The target is a hemerythrin domain-containing protein from Archangium, possibly one domain of it. Its binding site is a largely helical surface, where leucines and alanines lie among glutamates and glutamines.

Target sequence: MDAIELLTKQHRAVDQLCERFDNARKEEMLELLAQIAEMLTIHARIEEQHFYPFARQAGLQDLVDRSIADHTEVKRLLSDLLQCELDDPRINGLFDELKRSVRSHVQEEESVVFPRLKELSSDDRLRELGEVMNRAAMSVPQQEVLKIARGEVPSPPAGLR

Starting 63-residue minibinder: STEEQIARAFASLSEKQREEFIRQYKEAVEEIERRFPGASPRRRNKLIELAQFLILRRLRRQQ

Structure prediction before any mutation:
Amino acid sequence: MDAIELLTKQHRAVDQLCERFDNARKEEMLELLAQIAEMLTIHARIEEQHFYPFARQAGLQDLVDRSIADHTEVKRLLSDLLQCELDDPRINGLFDELKRSVRSHVQEEESVVFPRLKELSSDDRLRELGEVMNRAAMSVPQQEVLKIARGEVPSPPAGLR
Amino acid sequence: STEEQIARAFASLSEKQREEFIRQYKEAVEEIERRFPGASPRRRNKLIELAQFLILRRLRRQQ
């Protein structure tokens, strides 16, 4: 599975989790938020550590800078959502904002970033990147999600520039 | 209930996984207490429950 296929699969998994949250009972909310937070955290981390440096080296610096800004906003909304009590009347509004931010980010990646990167990179290079990213996704510690839940939004890796 | 969901998932773990869950659970509680010493009991319990779900998901994924 190449890097773009991996990220696209994760985008669809997030879509499905968000749909489940929209239909969730109160007692289902925390587990679903844990799943969403875990997926978004893993997804953002492997992009920031591997995918975006690759895309920047391919010449997509301005698109990468926008994507990183999108990640910062998504992480902030996720943090706000995770800090709410489950009966907080703000929960649905915050979740709607999170969904809109994620959708906008995903649409730019799938409509602009991914096609341009495919033009600039060989299939073999994208496949190798996908293997690295998949291994990295399996090693993301749970503490990264808990940091966000505590209000600690992680910075992008220093080498991303 | 959340407690019943966690208990059921924990019971489904192997003995090795249960030992690893307990280790990670203790670490998570210590980190929560260190980082949020003034947190309300309600907020602390939510963070602990979140941590339990995350640990269980990772361990079950490795079955």

All structures and binding outcomes here are computed, not measured. At the start, the binder's third helix lays L47, L50, A51, F53 and L54 against a patch including target L30, A34, V145, L146 and A149, with charged residues around the edge. Each mutant is built on, and compared with, the incumbent, the best design so far. Mutations always refer to the binder.

Is binding enhanced by R43→Y + L47→V + A51→Q?

Prediction: No, diminished. In the incumbent, R43 hydrogen-bonds to target Q83, L47 packs against target A149, and A51 against target L146. The mutant cannot be placed reliably, so its contacts are unknown. Glutamine may be too large for alanine's space, but any of the three could be responsible.

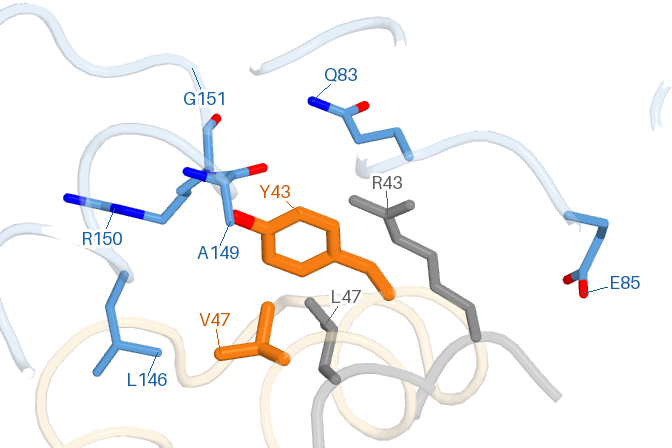
R43→Y and L47→V near target Q83, L146 and A149, with old side chains gray, new ones orange and target residues blue. Dashes in these pictures mark polar contacts in a single prediction; the text follows the consensus of the predictions, so the two can differ.

Would A9→R + E31→D be worth keeping?

Prediction: Yes, binding improves. A9, in the first helix, has no steady partner, whereas R9 reaches target E31, packing against it and forming a salt bridge. The binder's shortened D31 keeps its bridge to target R150. The added charge pair plausibly helps, though the mutations are not tested separately. Both carry forward.

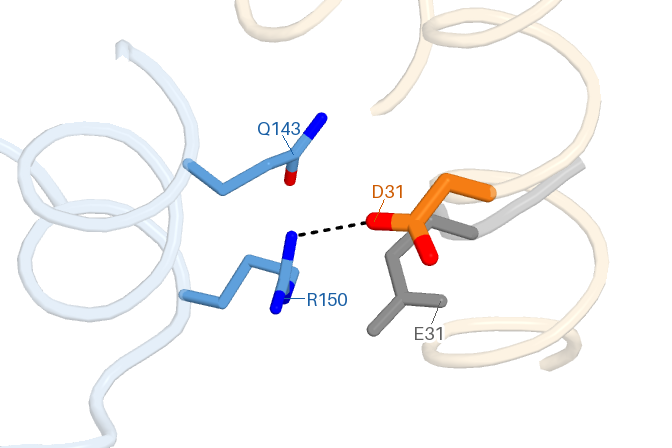
E31→D beside target Q143 and R150.

Consider D31→T + L50→F + L54→A. Does it raise, lower or preserve binding?

Prediction: Lowers it sharply, and no dependable complex emerges. Threonine lacks the charge that pairs with target R150, and phenylalanine adds bulk at target L30, A34 and L146. Alanine removes most of a leucine that spans target A34, E38, Q142, V145 and L146, which could leave a central cavity.

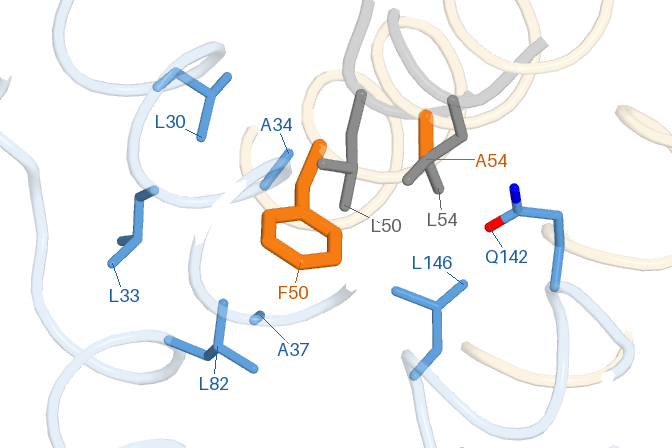
L50→F and L54→A among target L30, A34, L82 and L146.

Does R43→T + K46→M + F53→Y enhance binding?

Prediction: No, it is greatly diminished, with the binder's placement unresolved. Incumbent R43 hydrogen-bonds to the backbone of target A149, and K46 to that of target L82 and C84. Methionine's side chain cannot donate such bonds, and threonine is probably too short. Tyrosine adds a hydroxyl to the ring lying on target L30 and E31.

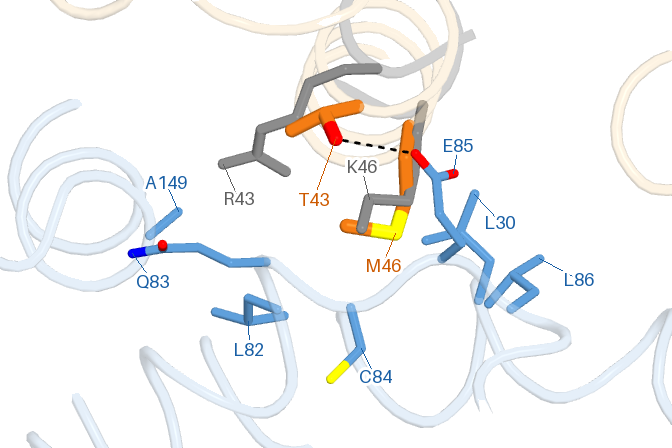
K46→M and R43→T near target L82, Q83, C84 and A149.

If R43→L + L50→F were adopted, would they be worth keeping?

Prediction: No, binding declines steeply, and the model finds no convincing arrangement. Leucine cannot supply R43's hydrogen bond to target A149, while phenylalanine needs more room at target L30, A34 and L146. Either could account for the decline.

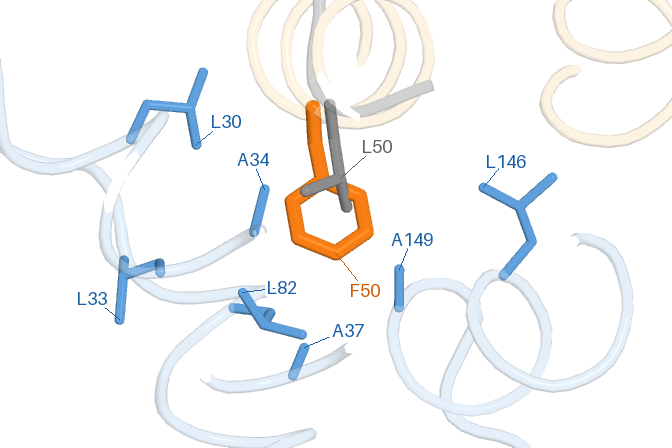
L50→F facing target L30, A34, L82 and L146.

Does Q24→H + R35→Y raise, lower or preserve binding?

Prediction: Roughly preserves it. In the second helix, tyrosine removes a positive charge from beside target R150 and packs on both R150 and K147. However, H24 only grazes target Q142, where glutamine made a hydrogen bond, and binder D31 loses its salt bridge. Gains and losses may cancel, and the incumbent stays.

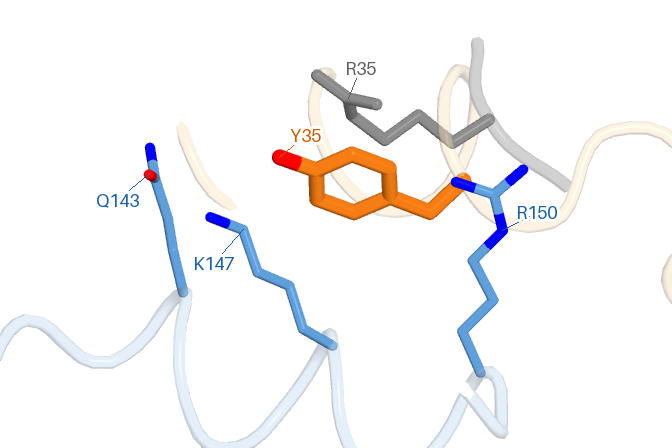
R35→Y beside target K147 and R150.

Is binding enhanced by R35→H + A39→K + L50→F?

Prediction: Yes, enhanced. H35 still rests against target R150, without arginine's like charge. F50 keeps leucine's partners and also reaches target A37, L82, V145 and A149. Loop position 39 has no steady contact before or after. Fuller packing and less repulsion may both contribute, and all three mutations carry forward. Since phenylalanine fits here, its companion mutations become the likelier causes of the earlier declines.

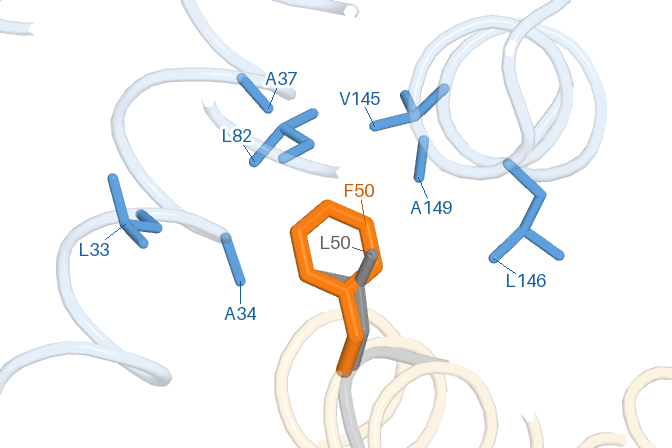
L50→F among target A34, A37, L82, V145, L146 and A149.

Would Q5→V + K46→P + F53→Y be worth adopting?

Prediction: No, binding falls heavily, and the docking becomes uncertain. Valine cannot make Q5's hydrogen bond to the backbone of target E27, and tyrosine again alters the ring on target L30 and E31. Proline removes K46's bonds to target L82 and C84 and may also distort the third helix.

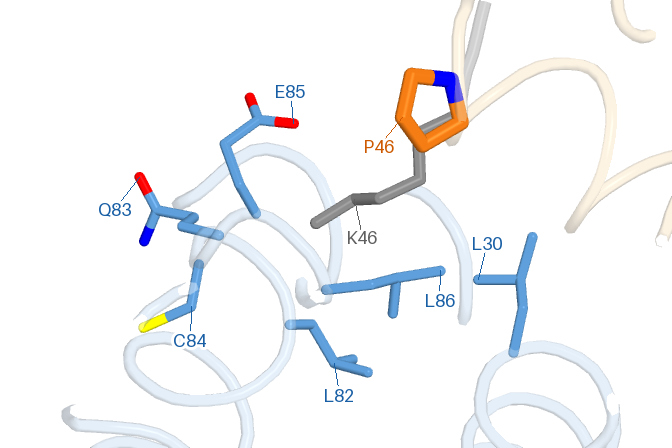
K46→P, laid onto the earlier design's pose, near target L30, L82 and C84.

Consider A28→M + H35→G + L47→M. Is binding raised, lowered or preserved?

Prediction: Preserved, more or less. M28 reaches target Q142 and L146, where alanine had no steady contact. Meanwhile, G35 all but lets go of target R150, and M47 keeps target A149 but loses R150. Packing seems to be redistributed without net benefit, so the incumbent remains.

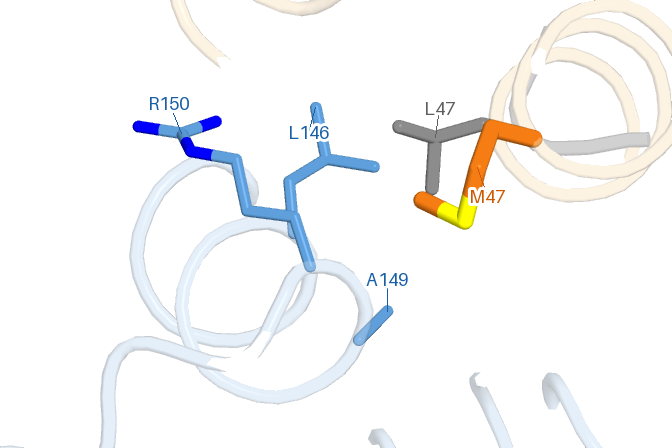
L47→M beside target L146, A149 and R150.

Does K46→A + L47→F + R61→I enhance binding?

Prediction: No, it is strongly diminished. A46 loses the hydrogen bonds to the backbone of target L82 and C84 and hardly reaches target L30. I61 gives up the salt bridge to target E38. F47 keeps target A149 and trades R150 for L82 and Q83, which apparently cannot make up for the missing polar anchors.

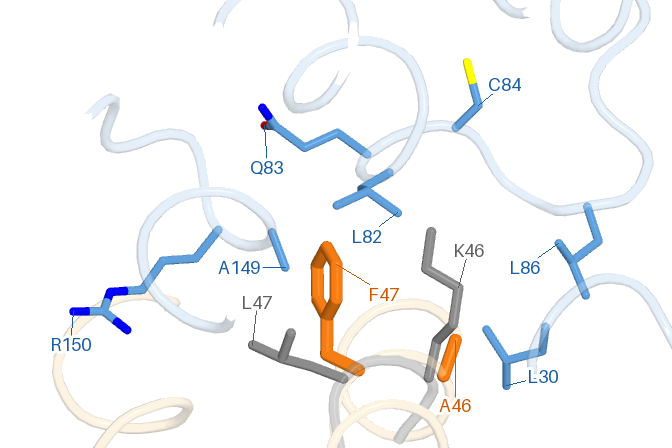
L47→F and K46→A near target L30, L82, Q83 and A149.

If Q5→H + F53→N + L54→V were adopted, would they be worth keeping?

Prediction: No, binding declines markedly. H5 switches its hydrogen bond from target E27 to E31. N53 retains target E31 but loses L30, while the shorter V54 merely brushes most of leucine's partners and no longer reaches target L146. Thinner hydrophobic packing is the likely cost.

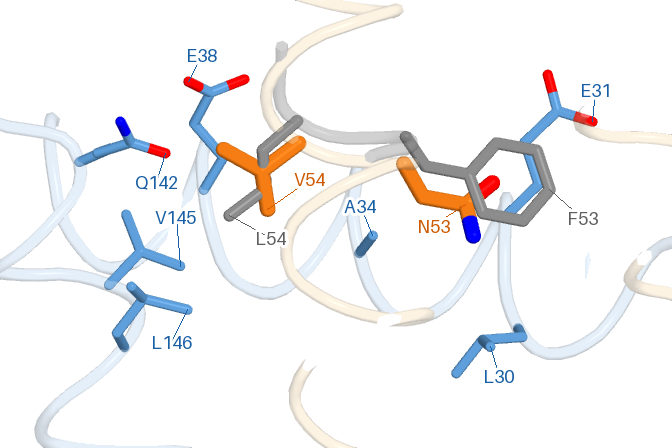
L54→V and F53→N facing target L30, E31, A34, V145 and L146.

Consider F50→M. Does it raise, lower or preserve binding?

Prediction: Raises it. Methionine keeps target L30, A34, L82 and A149 but gives up A37, V145 and L146, while binder E49 regains contact with target L30. This lone mutation earns the credit, although the narrower contacts do not explain it. A flexible chain may fit with less strain than a rigid ring. M50 carries forward.

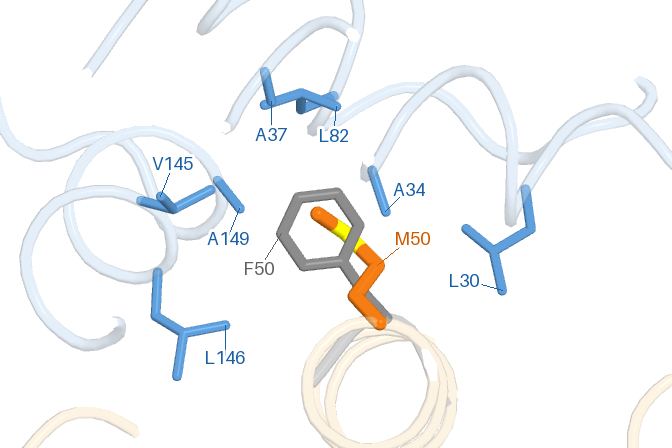
F50→M among target L30, A34, L82 and A149.

Is binding enhanced by F36→L + R42→S + R57→N?

Prediction: Yes, enhanced. Loop residue L36 loses phenylalanine's contact with target R150. S42 replaces a salt bridge to target E85 with a hydrogen bond. N57 leaves target Q35 and E38 and hydrogen-bonds to target E31. These contacts offer no obvious explanation, though shorter side chains lose less freedom on binding. All three join the incumbent.

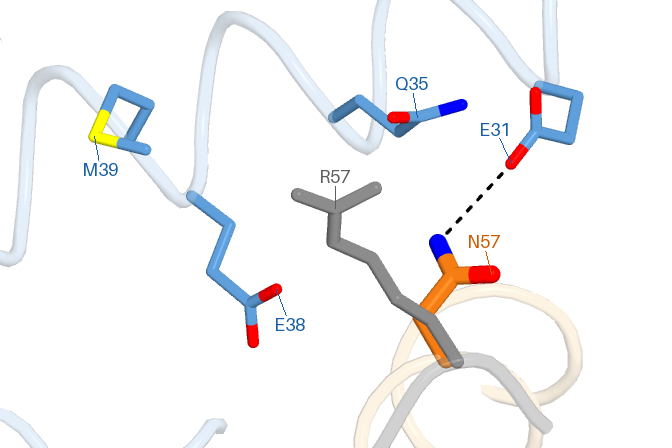
R57→N near target E31, Q35 and E38.

Would D31→E + L47→M + L54→F be worth keeping?

Prediction: No, binding drops substantially. Binder E31 keeps the bridge to target R150 and adds packing on Q143 and L146, while M47 adds target R150. However, F54 loses target Q142, binder M50 leaves target A34 and A149, and binder A51 leaves target L146. The ring may be displacing its neighbours, particularly as E31 and M47 were each tolerated earlier.

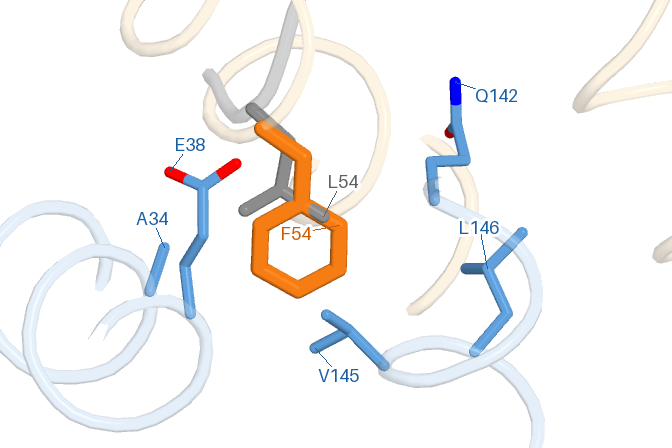
L54→F against target A34, E38, V145 and L146.

Does M50→F + N57→R raise, lower or preserve binding?

Prediction: Lowers it. Phenylalanine recovers its broad packing, and arginine trades target E31 for its former bonds to Q35 and E38, while binder A51 loses target L146. The decline agrees with the earlier preference for methionine, so the separate effect of position 57 remains unknown.

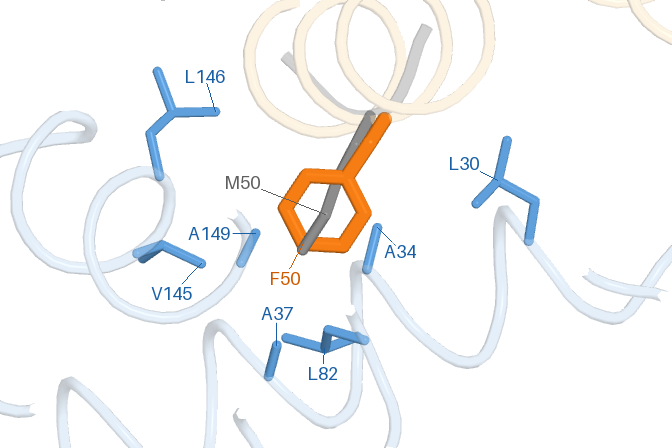
M50→F among target L30, A34, A37, L82 and L146.

Is binding enhanced by L47→Q + M50→F?

Prediction: No, diminished. Q47 keeps leucine's packing on target A149 and adds a hydrogen bond to its backbone. F50 again spreads widely, but binder A51 loses target L146 and binder K46 loses target L30. The ring may seat the helix less well, though glutamine could share the blame.

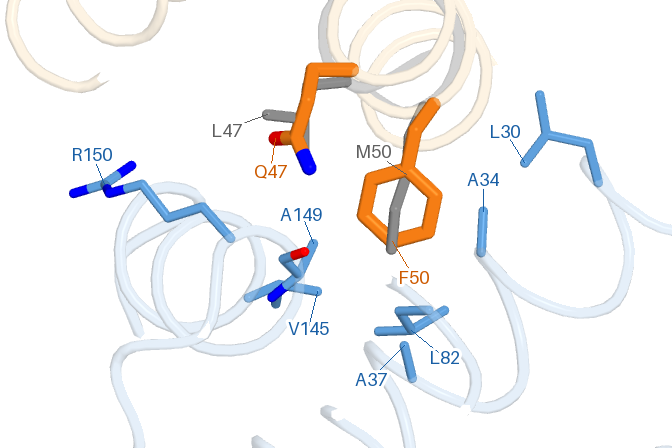
M50→F and L47→Q near target L30, A34, L82 and A149.

The best design overall is the incumbent established by F36→L + R42→S + R57→N. It has a confidently modelled interface and is predicted to bind far better than the start, from which it differs by A9→R + E31→D + R35→H + F36→L + A39→K + R42→S + L50→M + R57→N.

Final sequence: STEEQIARRFASLSEKQREEFIRQYKEAVEDIERHLPGKSPSRRNKLIEMAQFLILNRLRRQQ

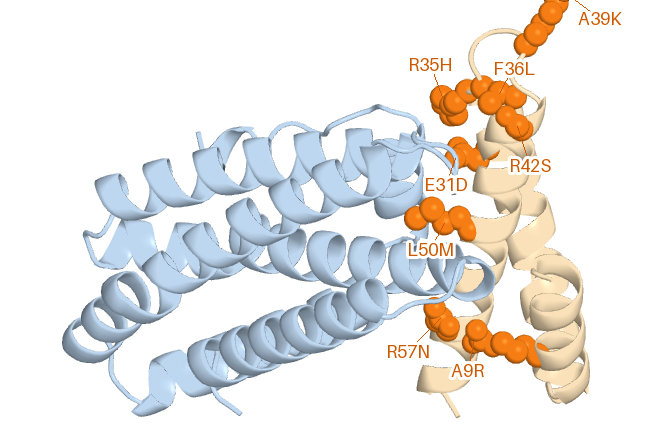
The final complex, with the target pale blue, the binder pale orange and side chains that differ from the start as orange spheres.

What does this target want from a binder?

The predictions favor a helix with closely fitted hydrophobic side chains: L47 on target A149, M50 on A34, L82 and A149, A51 on L146, F53 on L30 and E31, and L54 between A34 and V145. Methionine outdoes phenylalanine at 50, the only comparison isolated by a single mutation. Mutants with either smaller or larger residues at 54 fare much worse, as do all those replacing F53.

Around this core, they favor hydrogen-bond donors and complementary charges. Binder K46 holds the backbone of target L82 and C84, R9 pairs with target E31, R58 and R61 with target E38, and D31 with target R150. Small polar residues can serve at 42 and 57, and position 35 tolerates several side chains.

The predictions argue against replacing K46, resizing L54 or adding bulk simply to touch more of the target. Replacing R43 also warrants caution, since every such mutant fares worse, although it has no steady contact in the final complex. Apart from the comparison at 50, these preferences are inferred from mutations made in groups.